The target is the damage-inducible protein DinB from Mucilaginibacter: MENNQIKQQVNHAVEGFTSSASILNHWQGHRRLTRLVIEAFPEEELFNYAIGGMRPFAVMVHEMISIADAGIQDLFHNTSTPLAELSHHSGKCFACTKEEVLNLWDDVTHKIDTLWPLVPQQRFHEMMLAFGKFEGITSDLVLYWIDNEIHHRGQGYVYLRSLEIEPPAFWARY

The starting design is a 63-residue minibinder: MRLEDYPDEYLRAAAATIARHLREGELSESSVARHAEFIVEELKPVSDFTTEELLDAIRDALR

Modelled complex:
Amino acid sequence: MENNQIKQQVNHAVEGFTSSASILNHWQGHRRLTRLVIEAFPEEELFNYAIGGMRPFAVMVHEMISIADAGIQDLFHNTSTPLAELSHHSGKCFACTKEEVLNLWDDVTHKIDTLWPLVPQQRFHEMMLAFGKFEGITSDLVLYWIDNEIHHRGQGYVYLRSLEIEPPAFWARY
Amino acid sequence: MRLEDYPDEYLRAAAATIARHLREGELSESSVARHAEFIVEELKPVSDFTTEELLDAIRDALR
């Protein structure tokens, strides 16, 4: 019987694909690009323009802010903010100007940078119940938060193009 | 006082990060106090420094 220890070592080595610091850098790079998309909207269209019964981009941005803000807080505190309590579901006034939207975006960006390094590394490998509803490995749920922002930024590109506004370059801005 | 002389590790880490944002122009000086207040509130479960102590540490990190 041949020794299979080499196969076991190879399998363990593959499990170390990336780091939490690399994921943070990835998320923040995408957040910088999304910020440029928000900036590219004229203020009136940011709040009022929509296609095909979809939401105005400002409403999508509010969702992104709410998810990221609750997400980083829950990640750090090991808690679960119920979905109904997220600010984009509460019915409260979110922001009335483009400047306010950008300030709220930046508040969350800086909060992520400050709190992320303080999260115990083991937490990324544990089960989490995001927003009282979505159960999964914490690192996978973090990817969901990132994916949501990328998804809605893509809708923002479609809106900008339909308004004949040149959006930021998809790749060249990194 | 130097940043490394502060005894609270959460205070040191937060001050270093906020000071970096200020040096890099990603956070304006007019927003520092508000951001420091956010961070102090979030860190209450693990630390009990004040906003003023964090602001002092940020200033020390910028020297």
């Amino acid at each position: 019987m041949e020794n299979n220890q080499i196969k076991q070592q190879v399998n363990h080595a593959v499990e170390g694909f990336t780091s939490s610091a690399s994921i943070l850098n990835h998320w923040q790079g995408h957040r910088r690009l999304t910020r440029l998309v928000i900036e590219a909207f004229p203020e009136e269209e940011l709040f009022n323009y929509a296609i095909g019964g979809m939401r105005p981009f400002a409403v999508m941005v509010h969702e992104m802010i709410s998810i990221a803000d609750a997400g980083i807080q829950d990640l750090f505190h090991n808690t679960s903010t119920p979905l109904a309590e997220l600010s984009h579901h509460s019915g409260k006034c979110f922001a009335c100007t483009k400047e306010e939207v950008l300030n709220l975006w930046d508040d969350v960006t800086h909060k992520i940078d400050t709190l992320w390094p303080l999260v115990p590394q083991q937490r990324f490998h544990e089960m989490m119940l995001a927003f009282g509803k979505f159960e999964g490995i914490t690192s996978d749920l973090v990817l969901y938060w990132i994916d949501n922002e990328i998804h809605h930024r893509g809708q923002g590109y479609v809106y900008l193009r339909s308004l004949e506004i040149e959006p930021p370059a998809f790749w060249a801005r990194y | 006082m130097r940043l490394e002389d502060y005894p609270d590790e959460y205070l040191r880490a937060a001050a270093a990060t906020i000071a970096r944002h200020l040096r890099e122009g990603e956070l304006s000086e007019s927003s520092v106090a508000r951001h420091a207040e956010f961070i102090v509130e979030e860190l209450k479960p693990v630390s009990d420094f004040t906003t003023e102590e964090l602001l002092d540490a940020i200033r020390d990190a910028l020297r």

The site lies on the target's helices. It combines acidic D106, D107 and D113, basic K111, and polar Q73, H77, N103, H110 and T114 with nonpolar F76, L115, P117 and L118. The binder meets it with its first two helices and the adjoining loops.

All structures here are computed, and their effects on binding are estimates that no experiment has checked. Each mutant carries a replacement in the binder and is compared with the baseline, the best design up to that point.

## F38I

In the F38I mutant, the binder's predicted hold on the target is stronger. On helix 2, F38 rests against target D107, whereas isoleucine only grazes target K111. A bulky aromatic ring may be a poor neighbor for this charged patch. Binder E42 also gains packing against K111, and F38I joins the baseline.

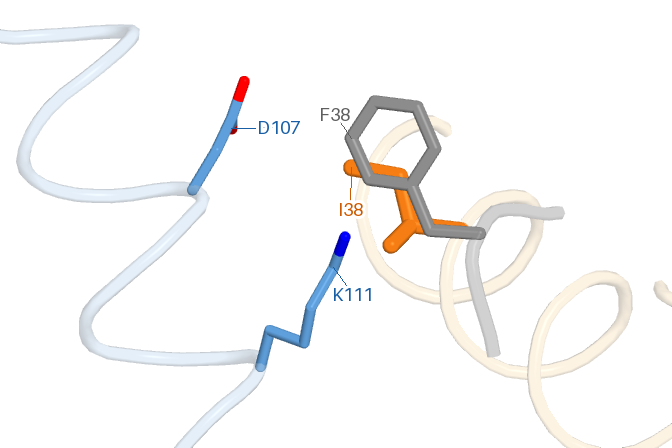
F38I near target D107 and K111, with the old side chain gray, the new one orange and target residues blue. In every panel, a dashed line is a polar contact in that particular model; a bond that most other predictions lack is treated as absent in the text.

## S31R

The S31R mutant is predicted to engage the target more strongly than the baseline does. Serine, on helix 2, has no lasting contact. Arginine reaches across to form hydrogen bonds with target N103, including its backbone, and a salt bridge with target D107. Its length and positive charge appear to suit this acidic area, and it is kept.

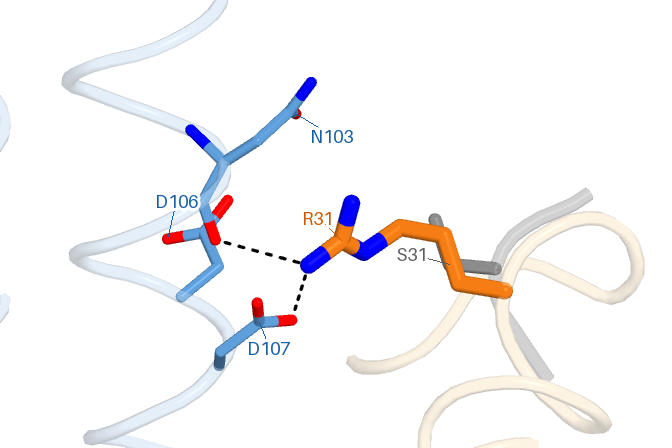
S31R with target N103, D106 and D107.

## E26R

After E26R, the binder is expected to bind tighter. This loop position gives up a backbone hydrogen bond to target H110 and puts a positive charge near target R32. Those contacts don't explain the gain, though a less negative binder may suit the acidic site. E26R carries forward.

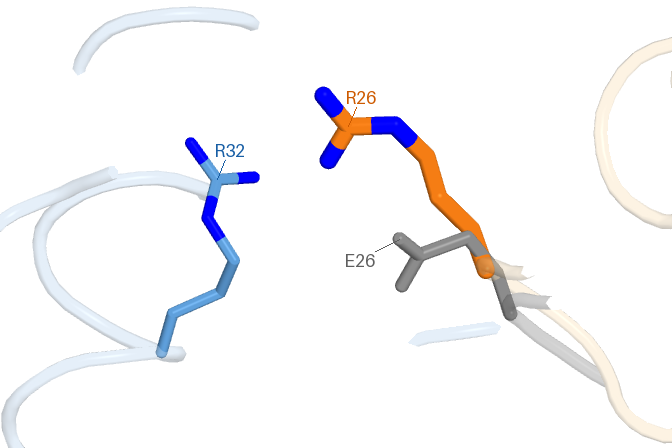
E26R with target R32.

## T17V

Swapping in T17V leaves predicted binding about the same. On helix 1, threonine brushes target D113, T114 and P117, while valine settles against P117. Losses elsewhere, including binder Y10's contact with target L118, may offset that packing. The baseline keeps T17.

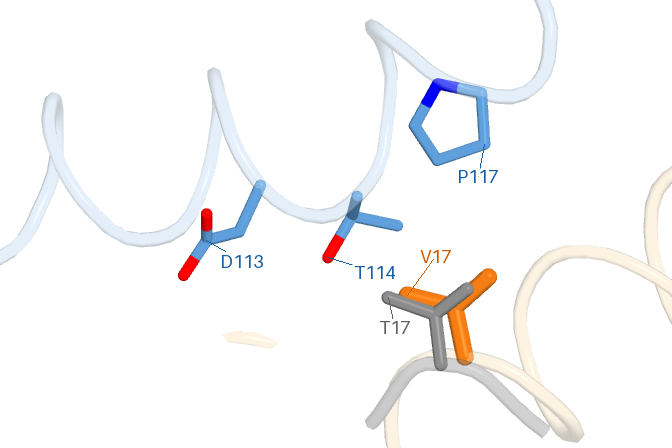
T17V beside target D113, T114 and P117.

## L43F

In the L43F mutant, the modeled hold on the target is far weaker. Leucine, on helix 2, lies against target F76, and phenylalanine also reaches T114, L115 and L118. However, binder H35 loses its hydrogen bond to T114, and binder I39 leaves L115. The larger ring seems to win contacts at its neighbors' expense, so L43 stays.

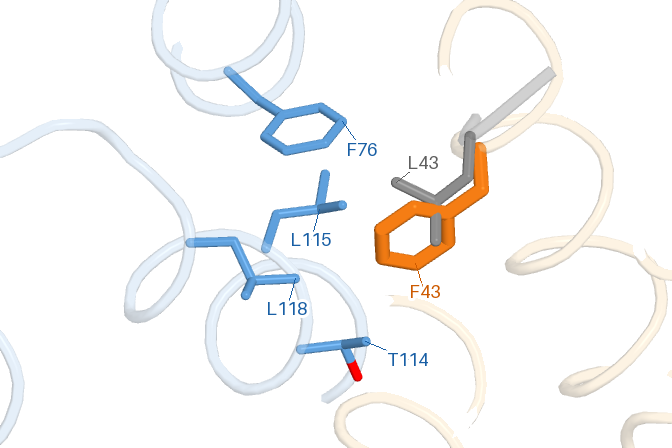
L43F with target F76, T114, L115 and L118.

## R31D

The R31D mutant is predicted to engage the target far less strongly than the baseline does. Arginine's hydrogen bonds to target N103 and salt bridge to D107 vanish, and aspartate finds no stable partner. It is probably too short, and its charge matches that of the nearby acids. R31 remains.

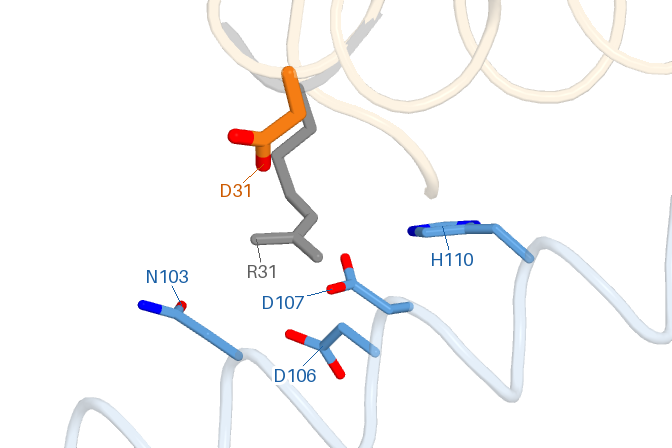
R31D with target N103, D106, D107 and H110.

## A14N

After A14N, the binder is expected to bind much more loosely. Alanine, on helix 1, just skims target T114. The mutant cannot be placed reliably on the target, so there are no new contacts to interpret. Space may be tight here, and A14 is retained.

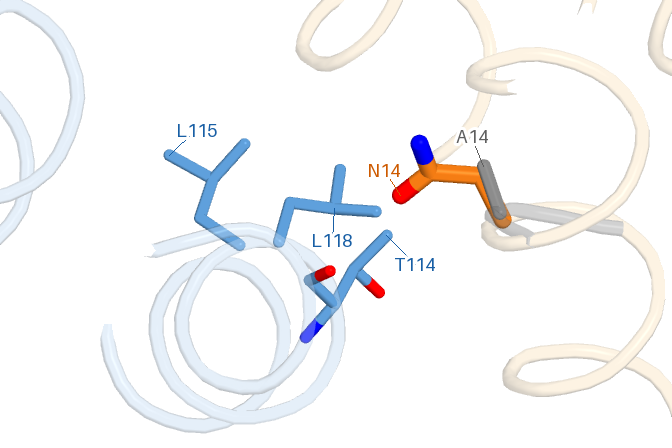
A14N laid onto the earlier design's pose, with target T114, L115 and L118.

## H35N

Swapping in H35N gives a far weaker predicted binder. Histidine, on helix 2, leans on target H110 and hydrogen-bonds to T114. Asparagine keeps the packing but loses the bond, perhaps because it is too short, and binder I39 slips off target L115. The baseline keeps H35.

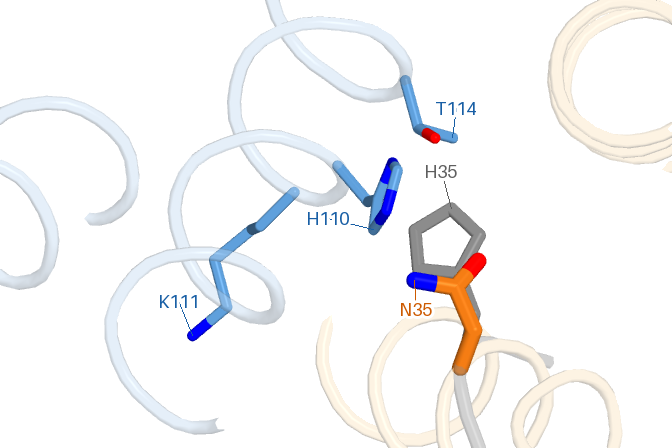
H35N beside target H110, K111 and T114.

## P45N

In the P45N mutant, the computed hold is essentially unchanged. Proline, in the loop after helix 2, sits against target H77, while asparagine makes no persistent contact. That packing appears to contribute little, and the replacement is not adopted.

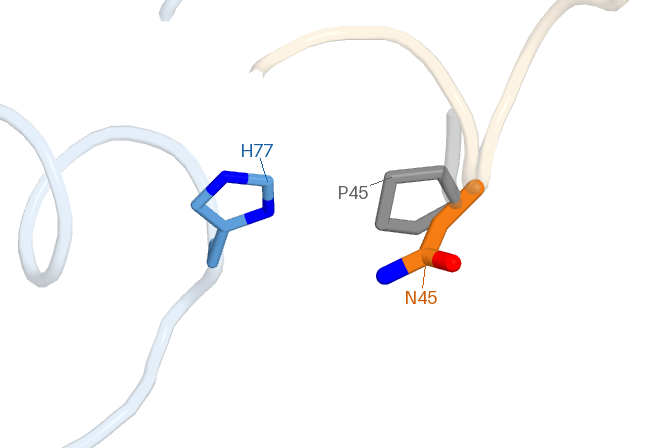
P45N with target H77.

## I18L

The I18L mutant is modeled as engaging the target far less strongly than the baseline does. Isoleucine, on helix 1, packs against target T114, which leucine hardly reaches. Binder Y10 also loses target F76, and binder R31 loses its bond to the backbone of target N103. Moving the side chain's branch point may unsettle the wider fit, so I18 stays.

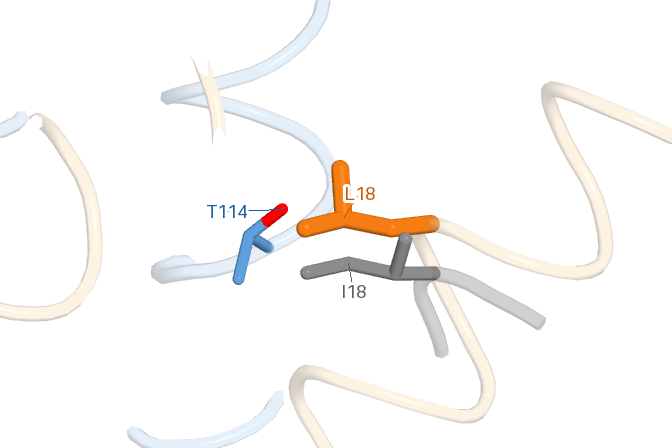
I18L with target T114.

## A14Q

After A14Q, predicted binding is much looser. Alanine's light touch on target T114 gives way to a complex with no trustworthy arrangement. Asparagine and glutamine together suggest that this position cannot take a larger, polar side chain, though size and polarity are not separated. A14 remains.

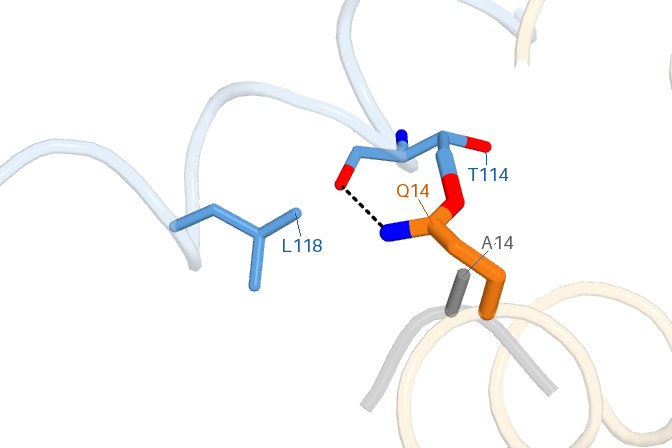
A14Q laid onto the earlier design's pose, with target T114 and L118.

## A13E

Swapping in A13E is expected to leave about as good a binder. On helix 1, alanine grazes target L118, and the longer glutamate packs against it. A charged side chain may gain little from a nonpolar partner. The baseline is unchanged.

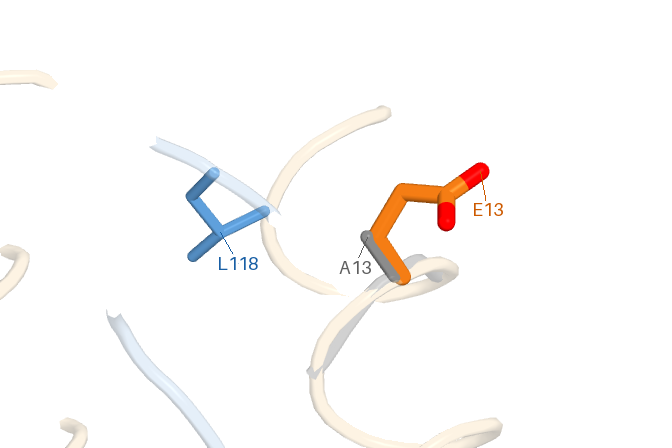
A13E beside target L118.

## H21D

In the H21D mutant, the predicted hold is stronger. Histidine, on helix 1, rests on target D113, and aspartate puts a like charge beside it, which cannot itself explain the gain. In this design, though, binder R26 is no longer close to target R32 and forms a salt bridge with D113. Aspartate may help position that arginine. H21D enters the baseline.

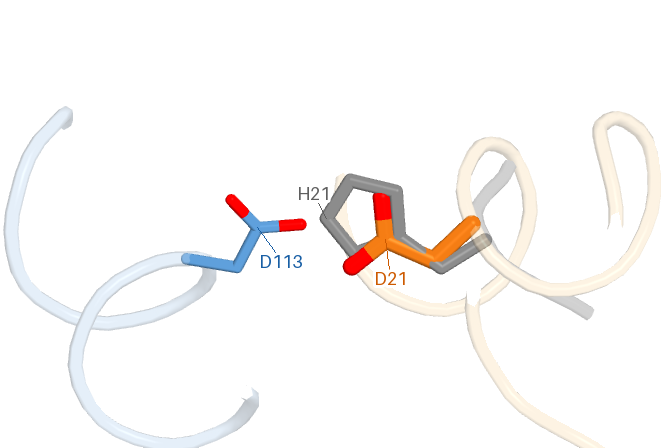
H21D with target D113.

## I39S

The I39S mutant is predicted to engage the target far more weakly than the baseline does. Isoleucine, on helix 2, covers target T114 and L115, whereas serine hydrogen-bonds to target H110. The binder shifts, losing Y10 and I18 packing contacts and the R26 salt bridge. The hydrogen bond seems a poor trade for nonpolar bulk, and I39 is kept.

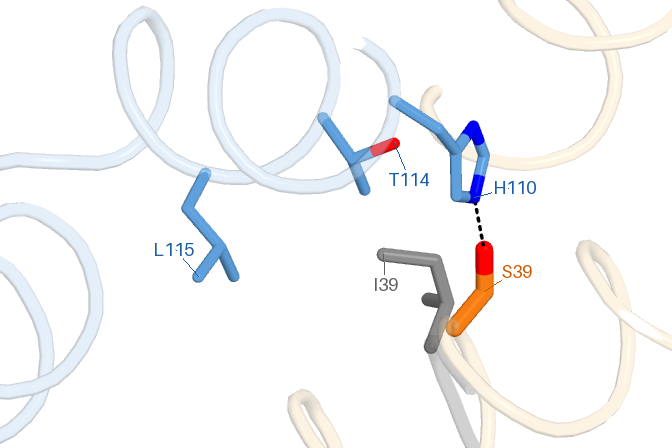
I39S with target H110, T114 and L115.

## R31Y

After R31Y, the binder is expected to bind far more loosely. Tyrosine lies against target D106, D107 and H110 and hydrogen-bonds to D107, but arginine's salt bridge and bonds to target N103 are gone. So is the bridge from binder R26 to target D113. Neutral contacts apparently cannot replace the charge pairing, so R31 stays.

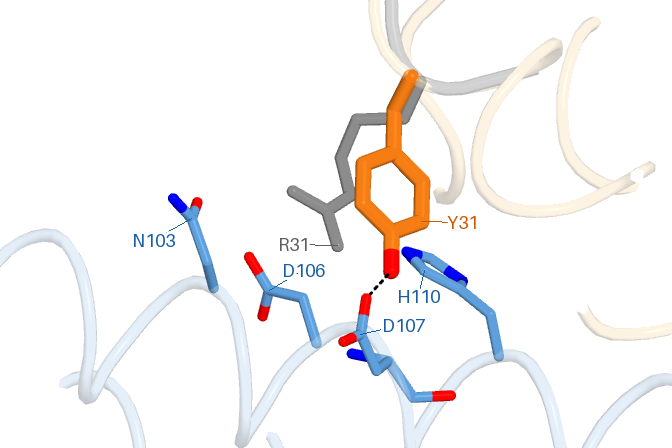
R31Y beside target N103, D106, D107 and H110.

## R31S

Swapping in R31S, the starting residue, gives a far weaker predicted binder. Serine makes nothing lasting in place of the links to target N103 and D107, and binder I18's packing and R26's salt bridge also disappear. This again points to reach and positive charge, and the baseline keeps arginine.

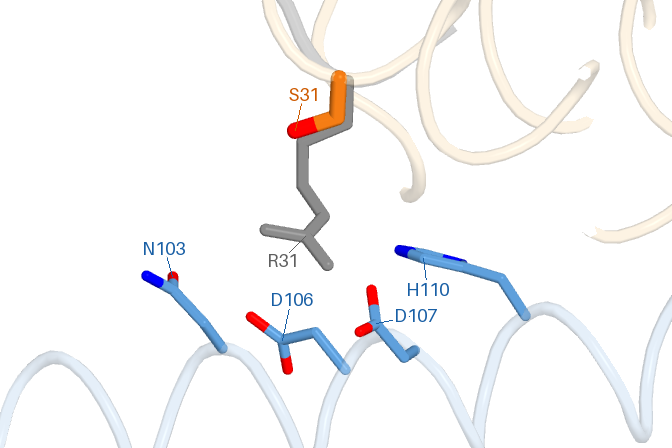
R31S with target N103, D106, D107 and H110.

## H35T

In the H35T mutant, the modeled hold is weaker. Threonine only brushes target H110 and lacks histidine's hydrogen bond to target T114, while binder I18 also loses its packing there. Like asparagine, threonine may be too short for the job. H35 stays.

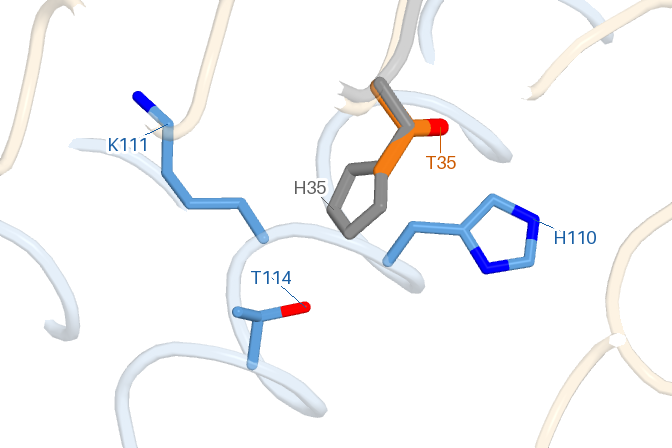
H35T with target H110, K111 and T114.

## The resulting design

The best design is H21D+E26R+S31R+F38I, predicted to bind far better than the start, with a confidently modeled interface.

Its sequence is: MRLEDYPDEYLRAAAATIARDLREGRLSESRVARHAEIIVEELKPVSDFTTEELLDAIRDALR

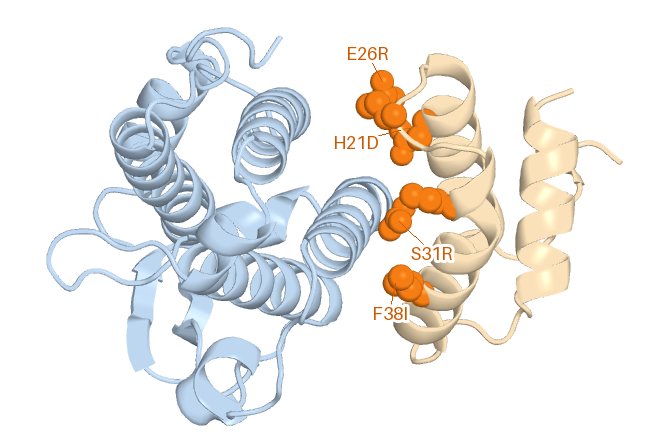
The whole final complex, with the target pale blue, the binder pale orange and side chains that differ from the start as orange spheres.

## What this target wants

The predictions favor long, positive side chains facing the target's acids. The clearest case is binder R31, which meets target N103 and D107, and where aspartate, serine and tyrosine all fare far worse. Binder R34 also pairs with target D107, and binder R26 with target D113. Charge needs its context, however: with R26 present, aspartate is favored over histidine at binder position 21, even beside D113.

Around target T114, L115 and F76, the models favor a closely fitted set of binder residues: a small alanine at 14, isoleucines at 18 and 39, leucine at 43, and a histidine at 35 that reaches T114. At binder position 38, isoleucine is preferred to phenylalanine. Binder Y10, against target F76 and L118, and binder E42, bonded to target H77 and K111, also line the interface, though neither is varied here. Binder positions 13, 17 and 45 tolerate the replacements tried.

The predictions argue against larger polar residues at binder position 14, leucine at 18, shorter side chains at 35, serine at 39 and phenylalanine at 43. They favor preserving the central packing and salt bridges over adding contacts that displace them.